# Remodelling a nanobody interface on immunity protein 22

The target, immunity protein 22 from Flavobacteriaceae, posed a mixed chemical problem. Its binding site joined a greasy strand (F147, I149) and nearby nonpolar side chains (Y3, L111, I140) to a helix lined with small polar residues (S112, T115, S119), with charges at K145, D108 and E154. A binder had to cover the former without stranding the polar groups of the latter. Every structure here was modelled, and whether a swap raised, lowered or preserved binding was judged by computation, not by experiment.

Target: MNYNWDNINWIFKPDGSLRDIYIQETSLTDWEKVIDILNSEYNVSYFSENKINKKEVFEYLQDETGEIECKAVSININNVYINCHFFSIEQIEFDIDPREVNSVLEVDTILSFMTTLSSKLKKEIILTEESDENFPLIKINVDEKIFTIVTEKEANDYYSEM

The binder was a nanobody, numbered sequentially along the chain.

Starting design: EVQLVESGGGTVQPGGSLRLSCEVSGTNDDHYNEGWDRQAPGKQRELVATITFNGTITYADSVKGRFAISRDKDKNTVYLEMNNLKPEDTAVYYCDVIPFVWPDEVPVASWGQGTQVTVSS

The two are predicted to dock like this:
């Protein structure tokens, strides 16, 4: 069965939390690719600029002092805002606000974004509940032909046992 | 059941062009990811191009700017236009159609028989 709004909207029902997107086991090389993709293919906001300063981001990612200020990047795709956070070299993290996802069109936008990154990085990318990186609601790995969505029942069973 | 028939392969000189076609039958074309892979002798199968259910396109770095994927929904056909072909593009090319699936479902991935592309002088 493929997805439509009726069977996927439960993932994006507003509940006061965000939805997270993760790529795990990343490196600075992966970060460089992502920043280049975001700068070349998407409409980004970084501080007051519309281009991410790669050198500043790398300094922040490698900073162990906590003294360097970093601000998330906002990516606008058809009025869906995807925010990129520079928390770790070994994990690339984005989030979205489910209040912005009101039709299959916004879902398609998010999945197309995830698919692009999976293809170019040759890595798995997942969408989850906020801060729940161990339970993918949506999993995409283009190289391995993986495009999966958990059922609402499976998700409810998982969370009820937490 | 989904069936895929690739065609359009052949032998060309370096710098040449080919257009591959993949006729898709036995499915509704809603929210399927479609793509082209290739495999050269003795090498791993690699992704060449994808077109998502929403028409978003990605390419492998090795073919970006030379290859173009497209889809004609009226003809249920996916195309790969290959320009400025190089000897390293020599491979069997496969198309596929991949829906999103729930974890408890048997994956429905379909592959054709492939079509040979040979680039040699």
């Amino acid at each position: 069965m493929n997805y439509n709004w009726d069977n996927i909207n439960w993932i994006f029902k507003p509940d006061g939390s965000l939805r997270d997107i993760y790529i795990q086991e990343t490196s600075l090389t992966d970060w460089e690719k992502v920043i280049d993709i975001l700068n070349s293919e998407y409409n980004v906001s970084y501080f007051s600029e519309n281009k991410i300063n790669k050198k500043e981001v790398f300094e922040y990612l490698q900073d162990e002092t906590g003294e360097i200020e970093c601000k998330a990047v906002s990516i606008n795709i058809n009025n869906v805002y995807i925010n990129c956070h520079f928390f770790s070299i070994e994990q690339i993290e984005f989030d979205i606000d489910p209040r912005e996802v009101n039709s299959v069109l916004e879902v398609d936008t998010i999945l197309s974004f995830m698919t692009t990154l999976s293809s170019k990085l040759k890595k798995e990318i997942i969408l989850t509940e906020e801060s729940d990186e161990n339970f993918p609601l949506i999993k995409i790995n283009v190289d391995e032909k993986i495009f999966t969505i958990v059922t609402e029942k499976e998700a409810n069973d998982y969370y009820s046992e937490m | 059941e989904v069936q895929l028939v690739e065609s359009g392969g052949g032998t060309v000189q370096p710098g040449g062009s080919l257009r591959l076609s993949c006729e898709v039958s036995g499915t509704n074309d809603d929210h399927y990811n479609e793509g082209w892979d290739r495999q050269a002798p003795g090498k791993q199968r690699e992704l060449v191009a994808t077109i998502t259910f929403n028409g978003t396109i990605t390419y492998a770095d090795s073919v970006k700017g030379r290859f173009a994927i497209s889809r004609d929904k009226d003809k249920n056909t996916v195309y790969l236009e290959m320009n400025n072909l190089k000897p390293e593009d020599t491979a069997v090319y496969y198309c596929d159609v991949i829906p999103f699936v729930w974890p408890d479902e048997v994956p429905v991935a379909s592959w054709g028989q492939g079509t040979q592309v040979t680039v040699s002088s």

In the starting model, binder CDR3 ran beside the target strand, with V101 pairing backbone to backbone with F147 and I149. Binder F100 and W102 covered nonpolar surface, binder D37 and D96 formed salt bridges with K145, and binder D104 lay near the like-charged E154. CDR2 faced the helix.

## 1. P103→G

The P103→G change seems to help, by the model's prediction. P103, in binder CDR3, had made nonpolar contact with I149 and V150 of the target. G103 gave that up for a backbone-to-backbone hydrogen bond with I149. Proline's ring restricts the backbone, so glycine's freedom probably allowed the pairing, which seems to have outweighed the loss of a hydrogen bond from E105 to the backbone of M1. G103 was carried forward.

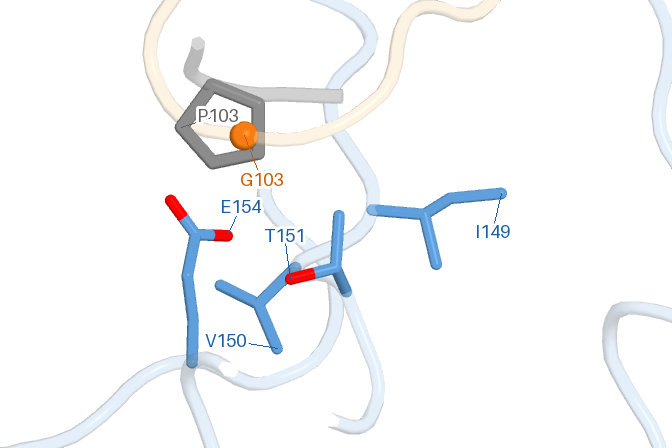
Close-up of P103→G, with the old side chain in gray, the new one in orange and target residues I149, V150, T151 and E154 in blue. Dashes in these pictures mark polar contacts in a single prediction; only those that persist from model to model count as bonds in the text.

## 2. N33→P

Judged against the working design, N33→P was predicted to confer greatly diminished binding to the target. Binder N33, in CDR1, rested against F147; P33 kept that contact and added T115. Elsewhere, D29 lost its contact with N2, and T56 its hydrogen bond to T116. Proline's rigidity may have disturbed the loop, since the local contacts do not account for the fall. N33 stayed.

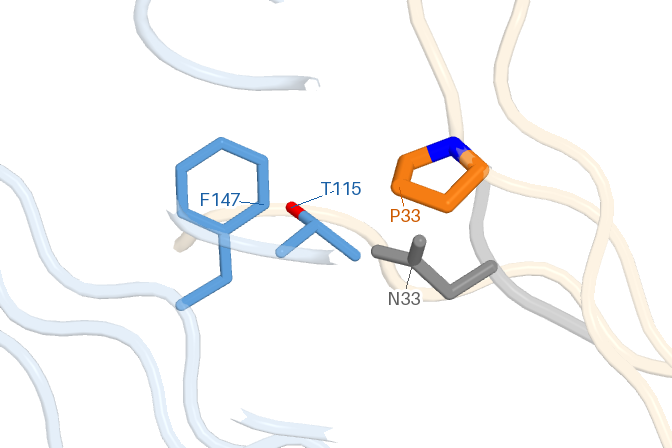
Close-up of N33→P beside target residues T115 and F147.

## 3. N54→W

In our computational screen, N54→W was predicted to strengthen binding. Binder N54, in CDR2, had hydrogen-bonded to T116 and to the backbone of S112. W54 exchanged these for broad contact with Y3, D108, L111, S112, I140 and F147, plus a hydrogen bond to T115. Nearby, L47 now met V142, T52 met F147 and F53 met Y3. The likely reason is size: a large aromatic ring covers far more of this nonpolar surface than asparagine can. W54 joined the working design.

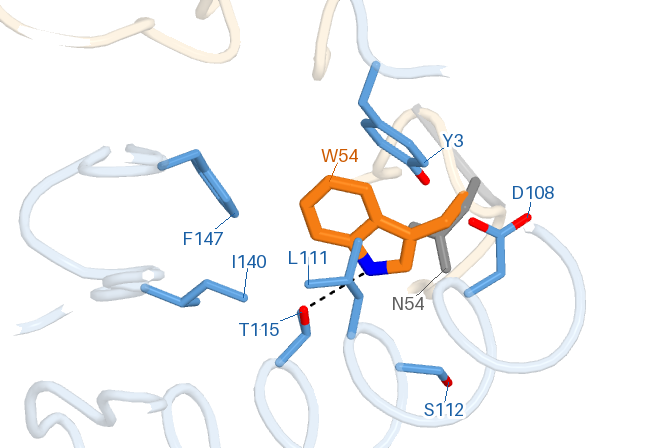
Close-up of N54→W, the old binder laid onto the new pose, with target residues Y3, D108, L111, S112, T115, I140 and F147.

## 4. P107→N

The P107→N change seems to do next to nothing, according to the prediction. This CDR3 position had no steady contact with the target before or after the swap. The one loss recorded was a hydrogen bond from binder H31 to N2. A residue facing away from the target would be expected to matter little, and P107 was kept.

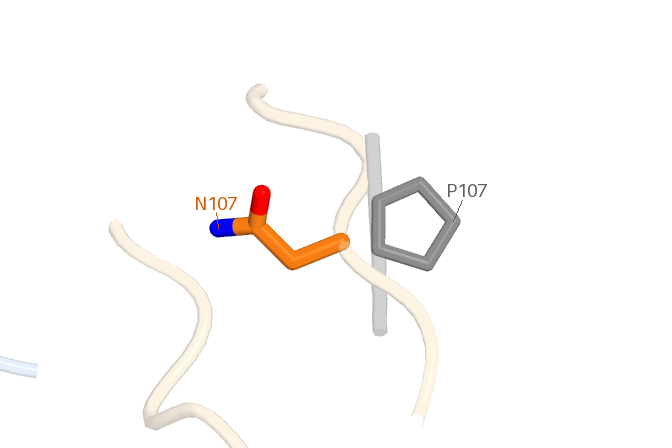
Close-up of P107→N, with no target residue close enough to be drawn.

## 5. W54→F

Judged against the working design, W54→F was predicted to confer much poorer binding to the target. F54 still touched D108, L111 and S112, but lost Y3, I140, F147 and the hydrogen bond to T115. The neighbouring contacts of L47 with V142, T52 with F147 and F53 with Y3 went too. Phenylalanine is aromatic but smaller, and its side chain cannot hydrogen-bond as tryptophan's can; both differences probably counted. W54 remained.

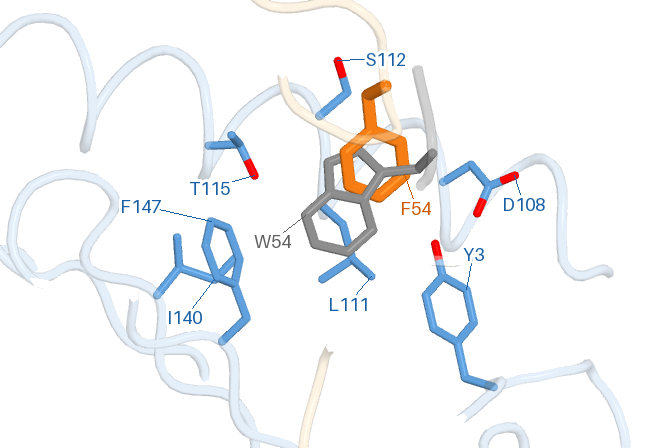
Close-up of W54→F with target residues Y3, D108, L111, S112, T115, I140 and F147.

## 6. W102→I

In our computational screen, W102→I was predicted to weaken binding. Binder W102, in CDR3, lay against M1, Y3, N7 and I149. I102 held M1, Y3 and I149 and picked up N2, but no longer reached N7. The contact of W54 with I140 also disappeared. Isoleucine is nonpolar but smaller and not aromatic, so it probably covered this patch less fully. W102 was retained.

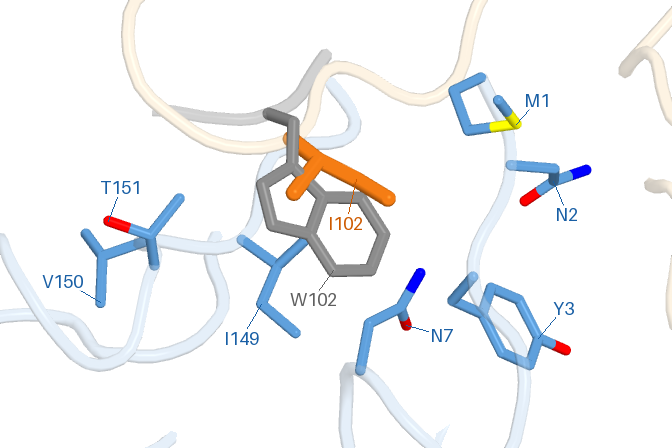
Close-up of W102→I with target residues M1, N2, Y3, N7, I149, V150 and T151.

## 7. P99→L

The P99→L change seems to hurt badly, as predicted by the model. Binder P99, in CDR3, only grazed F147, and L99 did the same. The differences lay elsewhere: D29 and H31 gained contacts with N2 and Y3 respectively, while L47, T52 and F53 lost theirs with V142, F147 and Y3. Losing proline's stiffness may have unsettled CDR3, though the contacts cannot show this. P99 stayed.

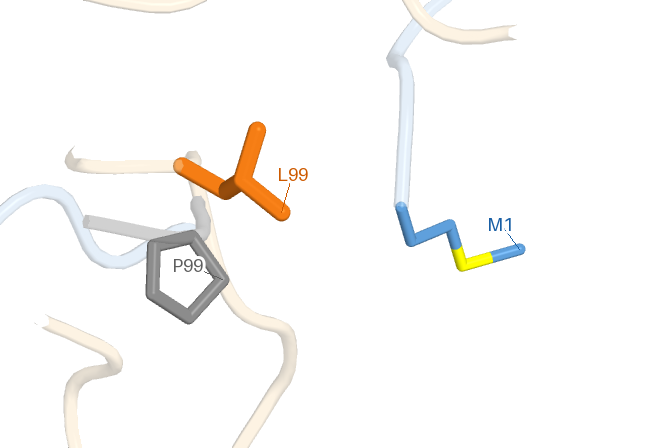
Close-up of P99→L with target residue M1.

## 8. F100→Y

Judged against the working design, F100→Y was predicted to confer severely diminished binding to the target. Binder F100, in CDR3, touched Y3, F147, T148 and I149; Y100 kept only F147. The CDR2-side contacts of T52 with F147 and F53 with Y3 were lost as well. Tyrosine adds a polar hydroxyl to the same ring, which probably suited this largely nonpolar spot poorly. F100 was kept.

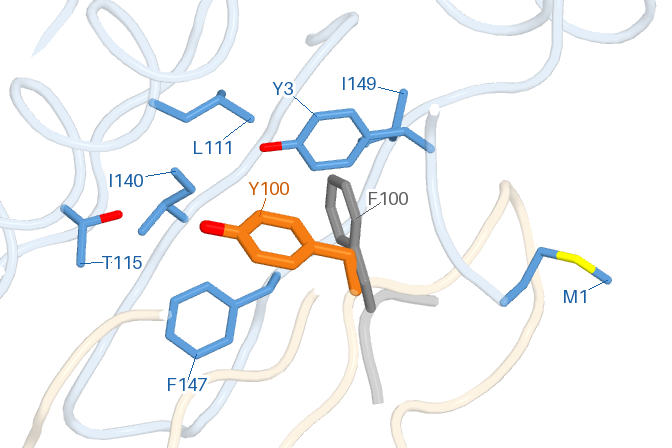
Close-up of F100→Y with target residues M1, Y3, L111, T115, I140, F147 and I149.

## 9. V101→G

In our computational screen, V101→G was predicted to strengthen binding. Binder V101, in CDR3, met the target through its backbone, pairing with F147 and I149, and G101 preserved both links. H31 meanwhile hydrogen-bonded to N2 through its backbone instead of its side chain. The valine side chain thus seems to have been dispensable, but the contacts do not explain why removing it was an improvement. G101 was carried forward.

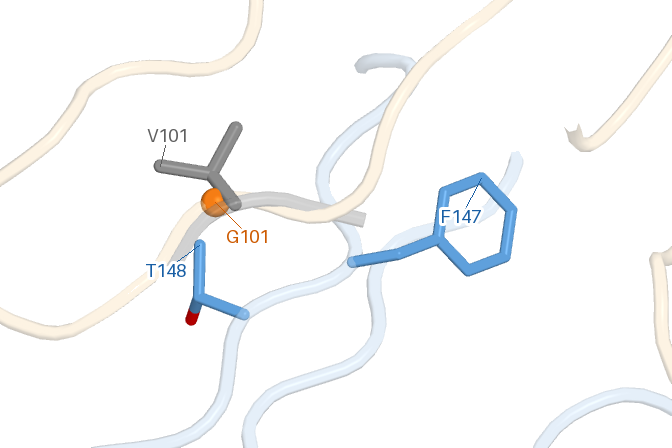
Close-up of V101→G with target residues F147 and T148.

## 10. D104→T

The D104→T change seems to help, again as a prediction. Binder D104, in CDR3, had sat close to E154, negative beside negative. T104 removed that charge and made a backbone hydrogen bond to E154. W102 also reached I8, and V106 reached I146, while T52 lost F147. Relief of charge repulsion is the simplest reading. T104 entered the working design.

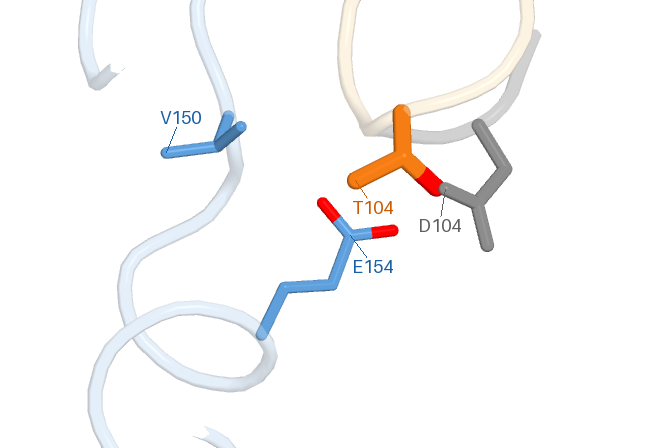
Close-up of D104→T with target residues V150 and E154.

## 11. D96→E

Judged against the working design, D96→E was predicted to confer far weaker binding to the target. Binder D96, in CDR3, formed a salt bridge with K145, and E96 retained it while touching K145 more extensively. Yet W102 lost I8, V106 lost I146 and H31 lost Y3. The charge was unchanged, so the longer side chain may have pushed CDR3 out of its preferred placement. D96 stayed.

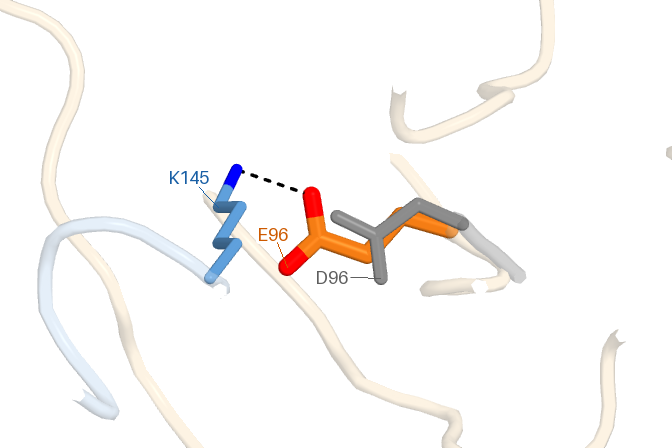
Close-up of D96→E with target residue K145.

## 12. T58→N

In our computational screen, T58→N was predicted to weaken binding substantially. Binder T58, in CDR2, touched S119 on the target helix, and so did N58. T52 gained F147, P107 gained T148, and no contact was lost. The listed contacts therefore leave the result unexplained. T58 was kept.

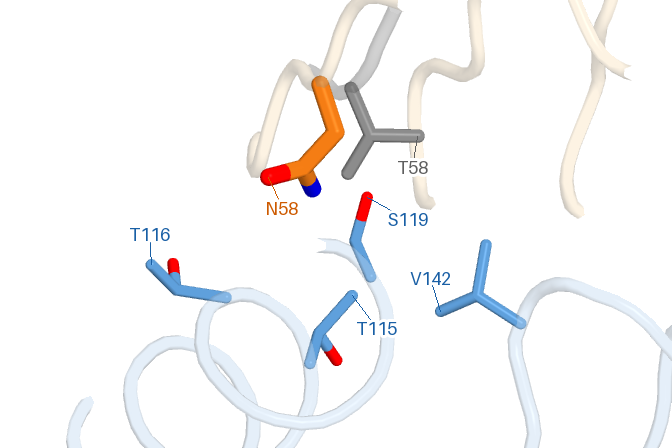
Close-up of T58→N with target residues T115, T116, S119 and V142.

## 13. G103→L

The G103→L change seems to hurt greatly, by prediction. L103 touched F135 and V150 but gave up the backbone pairing with I149 that G103 had supplied. W102 also lost Y3, N7 and its hydrogen bond to the backbone of M1. The bulkier side chain probably did not fit while the strand pairing was maintained. G103 remained.

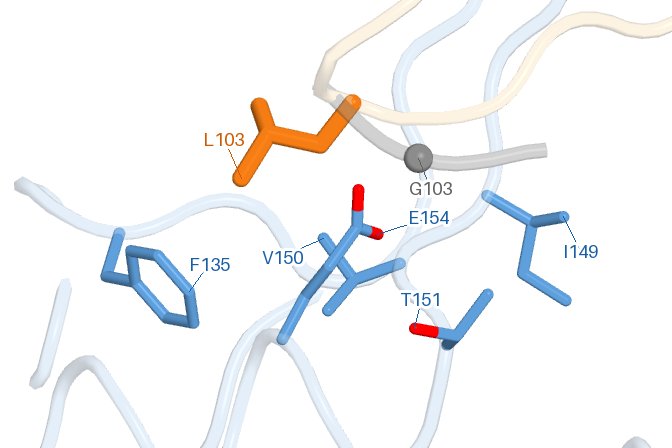
Close-up of G103→L with target residues F135, I149, V150, T151 and E154.

## 14. T56→L

Judged against the working design, T56→L was predicted to confer diminished binding to the target. Binder T56, in CDR2, hydrogen-bonded to S112 and rested on T115. L56 touched both residues but could not hydrogen-bond through its side chain. Nearby, W54 gained a hydrogen bond to S112 while losing the one to T115 and its contact with F147. A greasy side chain seems a poor match for this polar stretch of helix. T56 stayed.

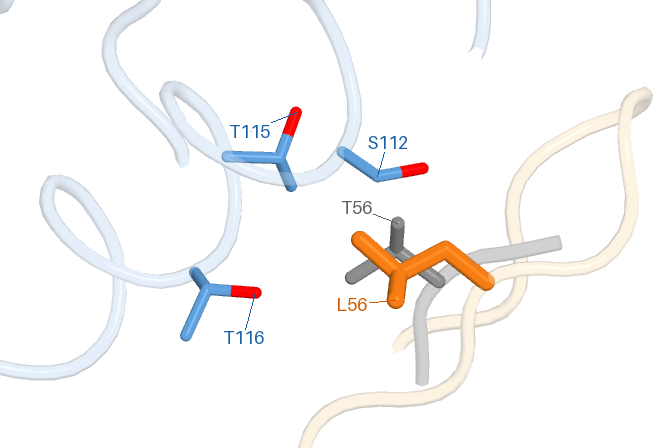
Close-up of T56→L with target residues S112, T115 and T116.

## 15. T58→D

In our computational screen, T58→D was predicted to weaken binding markedly. D58 hydrogen-bonded to S119 and formed a salt bridge with K122, more than T58 had offered. But L47 lost V142, F53 lost Y3 and W54 lost its hydrogen bond to T115. The new polar links may have come at the expense of the surrounding fit. T58 was retained.

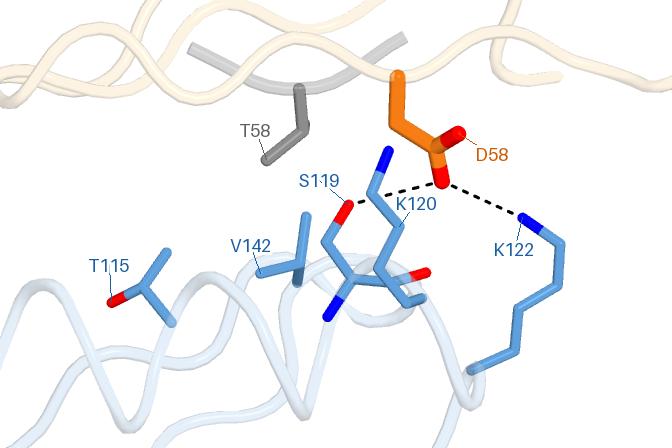
Close-up of T58→D with target residues T115, S119, K120, K122 and V142.

## 16. H31→W

The H31→W change seems to hurt severely, as modelled. Binder H31, in CDR1, touched Y3; W31 had no steady contact with the target, and the whole predicted pose shifted. D30 and Y32 found N2 and K145, but L47, F53 and W54 lost contacts with V142, Y3 and T115. The larger ring was probably too bulky here. H31 stayed.

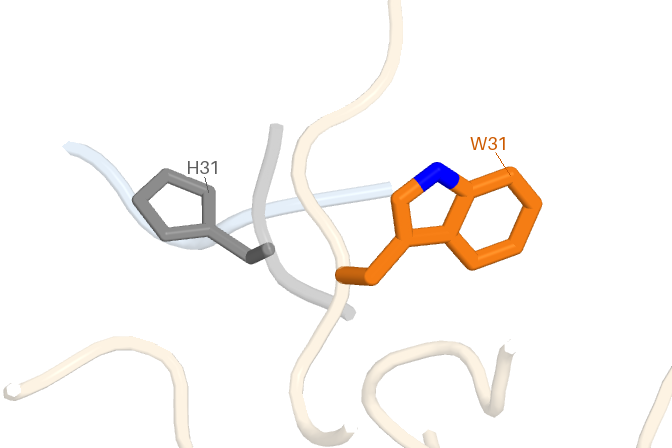
Close-up of H31→W, the old binder laid onto the new pose, with no target residue close enough to be drawn.

## The best design and what the target wants

The best design overall carried P103→G, N54→W, V101→G and D104→T, and was predicted to bind far better than the starting one.

Final design: EVQLVESGGGTVQPGGSLRLSCEVSGTNDDHYNEGWDRQAPGKQRELVATITFWGTITYADSVKGRFAISRDKDKNTVYLEMNNLKPEDTAVYYCDVIPFGWGTEVPVASWGQGTQVTVSS

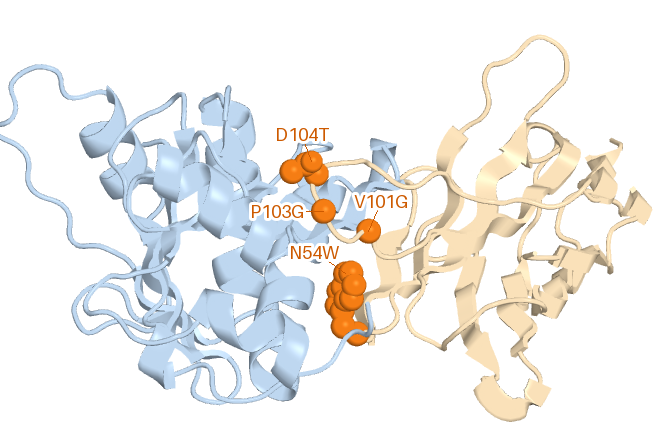
The whole final complex, target in pale blue and binder in pale orange, with side chains that differ from the start shown as orange spheres.

The predictions favored a binder that laid its CDR3 backbone along F147 and I149 of the target. Glycine suited binder positions 101 and 103, and bulk at 103 was disfavored. Around that strand, the site called for large nonpolar aromatics: phenylalanine at 100, and tryptophan at 54 and 102, where smaller replacements fared worse. Facing the helix, threonine was preferred at 56 and 58; leucine failed at the first, asparagine and aspartate at the second. Near K145, aspartate at 96 was favored over glutamate, so length mattered as well as charge. Near E154, a neutral residue at 104 was favored over a negative one. Histidine at 31, asparagine at 33 and proline at 99 were also best left alone, though for reasons the contacts only partly reveal. The broader caution is that an added contact was no guarantee: T58→D gained a salt bridge and was still predicted to bind far worse.